Side-chain replacements in an antibody Fv against a Sphingomonas DUF1579 domain-containing protein

The target, a DUF1579 domain-containing protein from Sphingomonas: MSADDVRDLSGAWHGIFNYPHSAPPTDFEATINDSAGALVGSITEVDPITGETLTATLDGGRTGTRVHFTKYYEADDENFDTVFYEGQVAEDGLEIHGRWNIPGAWSGSFIMIRAKGAEATIEAGIAQTVR

The starting Fv, with heavy (HC) and light (LC) chains each numbered sequentially: VH: QVQLVQSGAEVKKPGSSVKVSCKASGYTFFFFPHHWVRQAPGQGLEWIGYIPRYPGYTEYNQKFKDKATITADESTNTAYMELSSLRSEDTAVYYCARLGSENGYWGQGTLVTVSS VL: DIQMTQSPSTLSASVGDRVTITCSASSSTDYLHWYQQKPGKAPKLLIYTITNLQSGVPARFSGSGSGTEFTLTISSLQPDDFATYYCHQSEDTPFTFGQGTKVEVK

Here is the predicted structure of the unmutated complex.
Amino acid sequence: MSADDVRDLSGAWHGIFNYPHSAPPTDFEATINDSAGALVGSITEVDPITGETLTATLDGGRTGTRVHFTKYYEADDENFDTVFYEGQVAEDGLEIHGRWNIPGAWSGSFIMIRAKGAEATIEAGIAQTVR
Amino acid sequence: QVQLVQSGAEVKKPGSSVKVSCKASGYTFFFFPHHWVRQAPGQGLEWIGYIPRYPGYTEYNQKFKDKATITADESTNTAYMELSSLRSEDTAVYYCARLGSENGYWGQGTLVTVSS
Amino acid sequence: DIQMTQSPSTLSASVGDRVTITCSASSSTDYLHWYQQKPGKAPKLLIYTITNLQSGVPARFSGSGSGTEFTLTISSLQPDDFATYYCHQSEDTPFTFGQGTKVEVK
């Protein structure tokens, strides 16, 4: 299988990560650069408790459909943890599902979707709010 | 300087209660889940429960759900665990901890001794 | 609940020995960690997420395994390594510990 057959994850992604309880999910925006499976990028999210905009860097890898990356918040203090993400890329390359984890502390689920996938859903006469 | 400082050792009579404090310094307590773990003399570690980042989402090991009550006070950056209806088998060191791979911190432990 | 069973409960060893401690989980977990505890001290994280060495932990410590079976290895035991070791899972609450393995001087 050539490199042209593997989904390049470069681009803008909209994501949601869930907490293990019934607390509301947190939306985030990600921009990924995928260089032959080496992933780097940035993440922006709003802290649901404080309303503060948080920025982070993303560093990881992709092998086939498996994706892993680490989120490093850009604030340089003790109020943030590194978060580990692991997931699978959907067959069409427009969706990533998986889990986030802070080792020993807690974990939850996440989903990431590209804007093109959301717009393709709209063509059937069903509108979908993009977050 | 980041640390968790717990209240001092307690000697209690059976049937009473005790409230252990855990004060965070160097970070905002409310931004992280905090765990409570106990260790009876000569025994292993037991997870009691945790208070997640969001208030009202405290979760307990079922073994301790009628024994322990975990709370937090955002204004004082302090977590609490209250043990009720104390019995001699509740004698243990009780730890609070912010767990994690890079910013994991444990309190020094609080010995609670229950004896008549 | 995910039960964690360690083996052996106690292990006698000499400096320089290769030490192997095992941990069995009652159901599959990806989030398995190893702690070291010395008397009168809080536990110290050694290995997180099965294989990752915590910063400041000597390279003689390593972790391996998957699914339900996990191993902590000390390649050449040092005097500082006589302690009790616990596996810990954070896959699902309650976040259980193994019962511990005491490594003591032979």

All structures and outcomes described here are computational predictions, not measurements.

1. The variant with HC R53F and LC Y31F, modelled with the target, appears to bind more weakly than the starting design, which remains the reference. In CDR-H2, HC R53 forms a salt bridge with target D47; phenylalanine gives this up, keeps target I49 and W106, and adds Y19 and P48. In CDR-L1, removing the hydroxyl of LC Y31 ends a hydrogen bond to target E86, although the ring stays against R99 and N101. HC H35 also loses its hold on target A105. The new packing may not repay the lost polar contacts, but the cost cannot be assigned to either replacement.

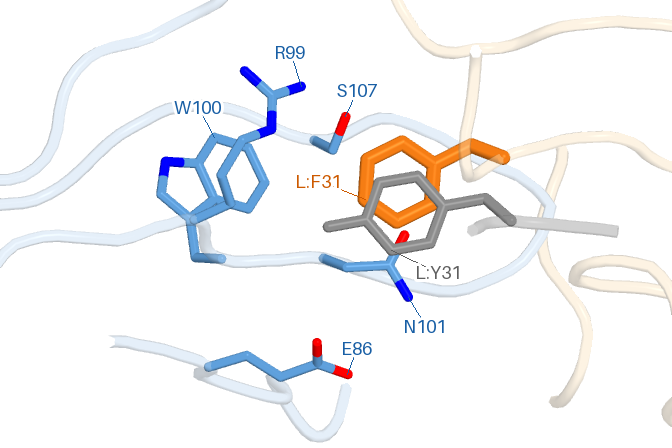
LC Y31F beside target E86, R99, N101 and S107, with the old side chain gray, the new one orange and target residues blue. Each close-up shows one of several predicted models, with close polar atoms joined by dashes; the text goes by what most predictions agree on, which may be fewer bonds.

2. For predicted binding, HC F32W with HC R98K is strongly detrimental, and neither is kept. In the reference, HC F32 of CDR-H1 rests on target N79, F80 and D81, while HC R98 of CDR-H3 pairs with target D81 and hydrogen-bonds to the E78 backbone. The variant cannot be placed reliably on the target, so its contacts are unknown. Tryptophan may crowd this loop, or lysine may fail to bridge it as arginine's broad guanidinium group does.

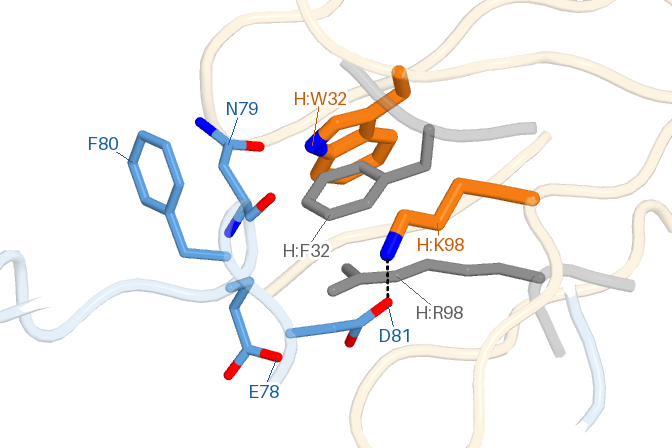
HC F32W and HC R98K with target E78, N79, F80 and D81.

3. The modelled complex suggests that HC P55G tightens binding, and this variant becomes the reference. Neither proline nor glycine at this CDR-H2 position keeps any lasting contact with the target. Elsewhere, LC D30 is no longer close to the like charge of target E86, while HC N103 loses a hydrogen bond to target D81. These contacts do not readily explain the gain; glycine may let the loop settle more comfortably.

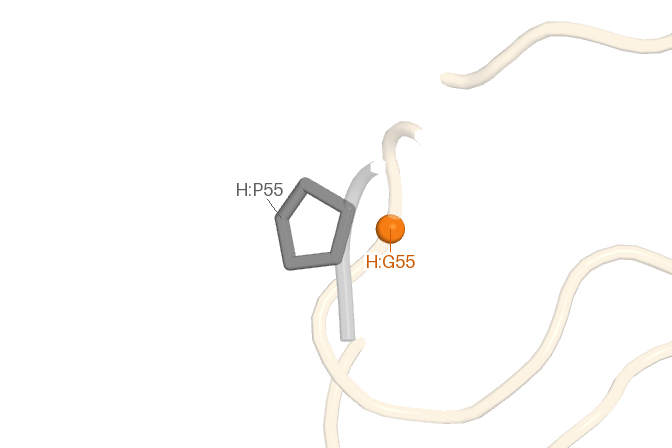
HC P55G, with no target residue near enough to be drawn.

4. When HC L99P with LC Y31F is set against the reference, the predicted advantage lies with the reference. Proline in CDR-H3 covers target G104 and A105, as leucine does. LC F31 retains the tyrosine's packing and adds target E86, but lacks its hydrogen bond, here made to target R99. Either that loss or proline's constraint on the backbone could be responsible.

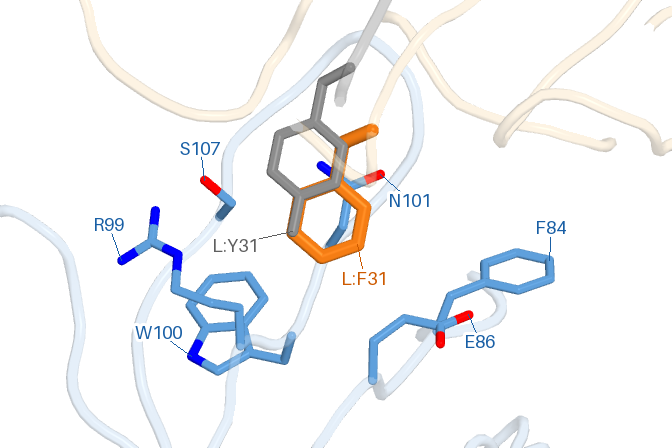
LC Y31F among target F84, E86, R99, N101 and S107.

5. Modelled in the complex, the variant with HC S101N and LC S90N is seemingly a stronger binder, and both replacements carry forward. HC residue 101, in CDR-H3, lies against target P103 before and after. In CDR-L3, LC S90 reaches only target G104, whereas asparagine hydrogen-bonds to target N101 and to the backbone at I102, G104 and W106, and its own backbone bonds to target S107. A longer side chain ending in an amide, both donor and acceptor, suits such exposed backbone. The contacts point to LC N90, though the step does not isolate it.

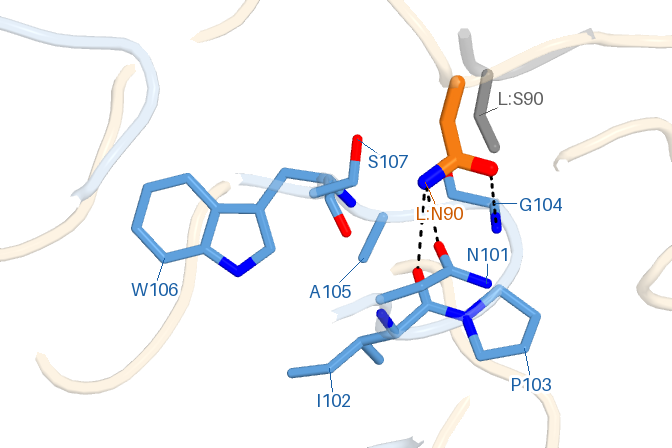
LC S90N along the target segment from N101 to S107.

6. As far as computed binding goes, LC Y31W is detrimental and is set aside. Tyrosine hydrogen-bonds to target E86 and lies across R99, N101 and S107. Of these, tryptophan keeps only N101, turning instead to target F84 and P103. Hydrogen bonds from HC G100 to target P103 and from LC N90 to target W106 also disappear, which suggests that the larger ring disturbs neighbouring recognition of the target backbone.

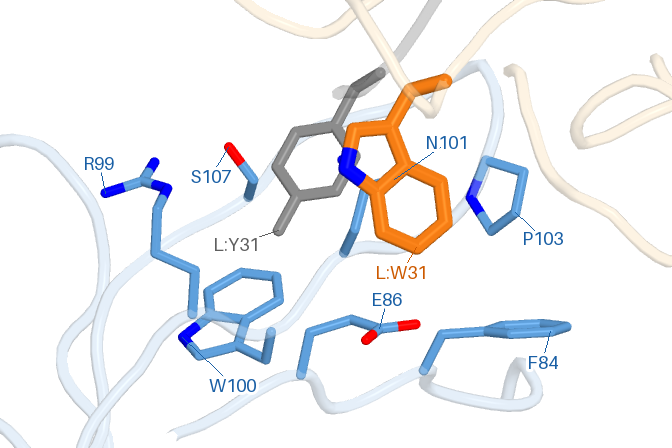
LC Y31W with target F84, E86, R99, N101 and P103.

7. The model indicates that HC R53F alone leaves binding essentially unchanged, so the reference stands. Here the arginine only leans on target W106, with no salt bridge, and phenylalanine leans on target I49 instead. One nonpolar contact apparently substitutes for another.

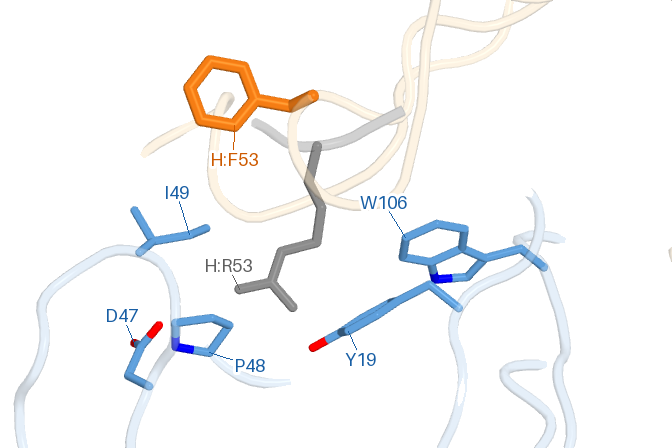
HC R53F near target Y19, D47, P48, I49 and W106.

8. Between the reference and a variant with HC G26Y and LC Y48L, the prediction favors the reference by a wide margin. HC G26, in CDR-H1, grazes target E78, and tyrosine there finds no stable partner. Nearby, HC V2 and HC Y27 lose target E78, and HC T28 loses its backbone hydrogen bond to target N79. In the framework, LC Y48 spans target F84 and P103, but leucine reaches only P103. A displaced CDR-H1 and a smaller packing surface are both plausible causes.

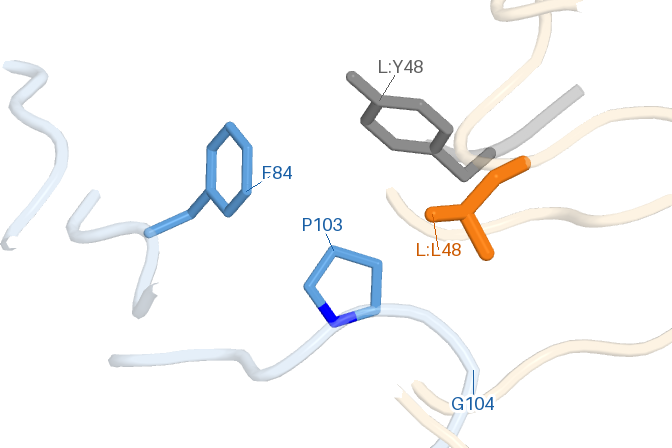
LC Y48L facing target F84, P103 and G104.

9. The variant with LC Y31F and LC F95Y appears in the model to be a stronger binder, and it becomes the reference. LC F31 gives up target E86 but stays on R99, N101 and S107. LC residue 95, in CDR-L3, meets target W106 with either ring, and no new hydrogen bond explains the gain. Since LC Y31F also occurs in two losing pairs, LC F95Y is a tempting explanation, but the partners and backgrounds differ and the credit remains shared.

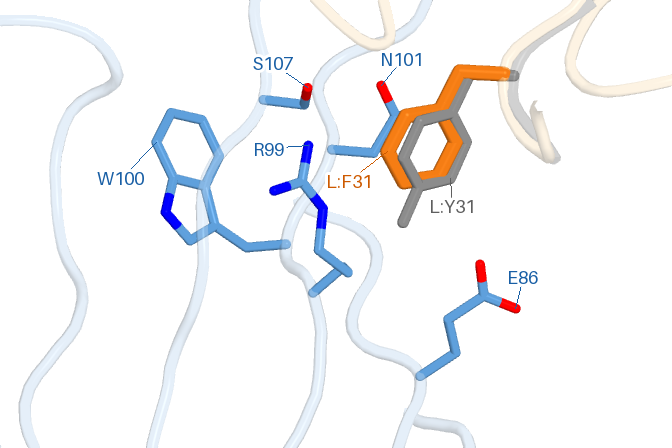
LC Y31F next to target E86, R99, N101 and S107.

10. In terms of expected binding, LC Y95N is detrimental, and tyrosine stays. Asparagine loses the contact with target W106 and only brushes G104 and A105. A short polar side chain probably cannot replace the broad surface that an aromatic ring offers to tryptophan.

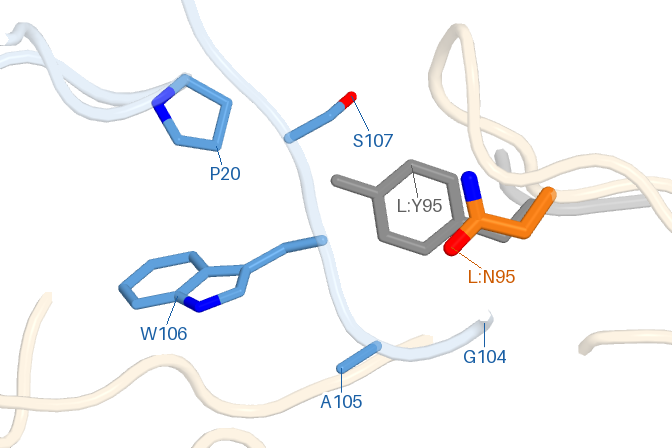
LC Y95N with target G104, A105 and W106.

11. The modelled complex suggests that HC R53F, made in the present reference, does not appreciably alter binding, and it is not adopted. Arginine here has its salt bridge to target D47 and touches I49 and W106, while phenylalanine holds no persistent contact. The tie is not evident from these contacts; perhaps the salt bridge barely repays the cost of taking its charges out of water.

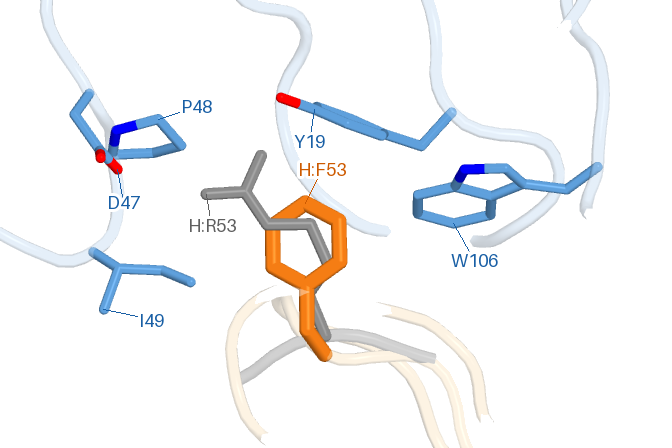
HC R53F alongside target D47, I49 and W106.

12. Comparing HC Y27F plus HC E102L with the reference gives the computed advantage to the reference. HC Y27 in CDR-H1 sits against target E78, whereas phenylalanine only skims E78 and N79. HC E102 in CDR-H3 hydrogen-bonds to target T82; leucine cannot, and puts a hydrocarbon beside the charged target D81. This acidic stretch seems to prefer polar partners, and contacts gained elsewhere, including a salt bridge from LC D30 to target R66, apparently do not compensate.

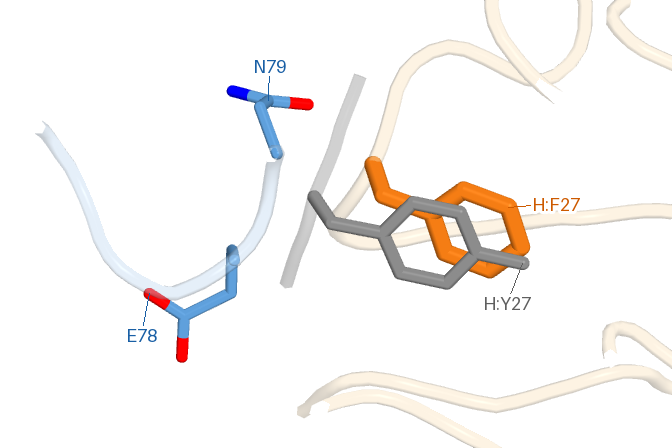
HC Y27F beside target E78 and N79.

13. The HC F32I variant, modelled with the target, is seemingly no different as a binder, and the reference is retained. Isoleucine keeps target N79 but lets go of F80 and D81, while HC E102 gains a hydrogen bond to the backbone of target T82. The aromatic ring therefore looks dispensable, at least when another hydrophobic group takes its place.

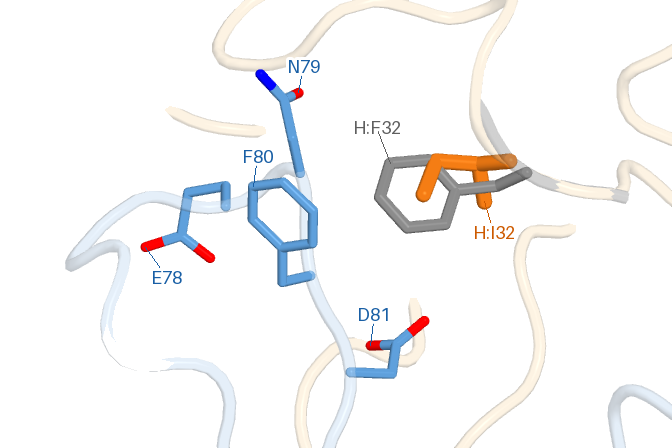
HC F32I against target N79, F80 and D81.

14. For predicted binding, LC F31E is severely detrimental. The ring covers target R99, N101 and S107, but glutamate contacts only N101, to which it hydrogen-bonds, and forms no salt bridge with R99. The backbone bond between HC G100 and target P103 is lost, as in step 6. Reduced packing is a likely cause, possibly compounded by a negative charge near target E86.

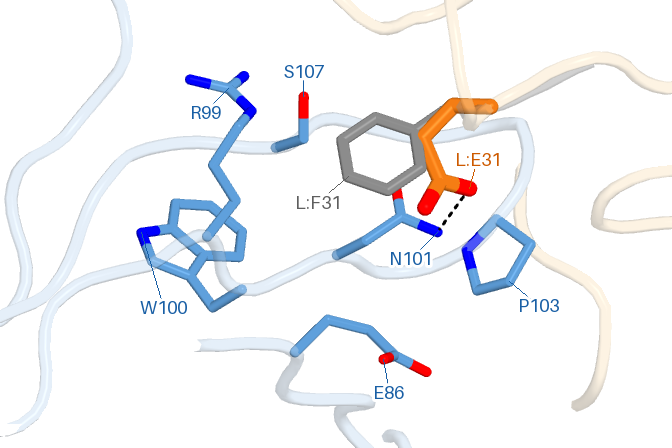
LC F31E among target E86, R99, N101, P103 and S107.

The best design is the reference from step 9, which carries HC P55G, HC S101N, LC Y31F, LC S90N and LC F95Y and is predicted to bind far better than the starting Fv.

Its sequence: VH: QVQLVQSGAEVKKPGSSVKVSCKASGYTFFFFPHHWVRQAPGQGLEWIGYIPRYGGYTEYNQKFKDKATITADESTNTAYMELSSLRSEDTAVYYCARLGNENGYWGQGTLVTVSS VL: DIQMTQSPSTLSASVGDRVTITCSASSSTDFLHWYQQKPGKAPKLLIYTITNLQSGVPARFSGSGSGTEFTLTISSLQPDDFATYYCHQNEDTPYTFGQGTKVEVK

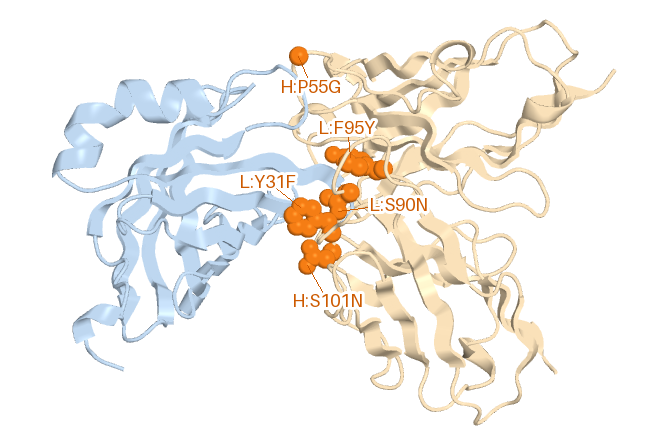
The whole final complex, with the target pale blue, the binder pale orange and side chains that differ from the start as orange spheres.

The predictions favor a binder that grips target R99 to S107 through backbone hydrogen bonds flanked by aromatic rings. Asparagine at LC 90, gained together with asparagine at HC 101, supplies much of the bonding, alongside HC H35, HC G100 and LC H33. LC 95 is best kept aromatic against target W106. LC 31 suits a six-membered ring, while tryptophan and especially glutamate fare worse. Glycine is preferred to proline at HC 55, despite making no steady contact.

Along target E78 to T82, the predictions favor keeping HC Y27, HC R98 and HC E102, with glycine at HC 26; they likewise favor LC Y48 over target F84 and P103. That advice rests on paired replacements, as does caution about tryptophan at HC 32 and proline at HC 99. There is more latitude at HC 53, where phenylalanine can stand in for arginine, and at HC 32, where isoleucine can stand in for phenylalanine, each with little predicted change in binding.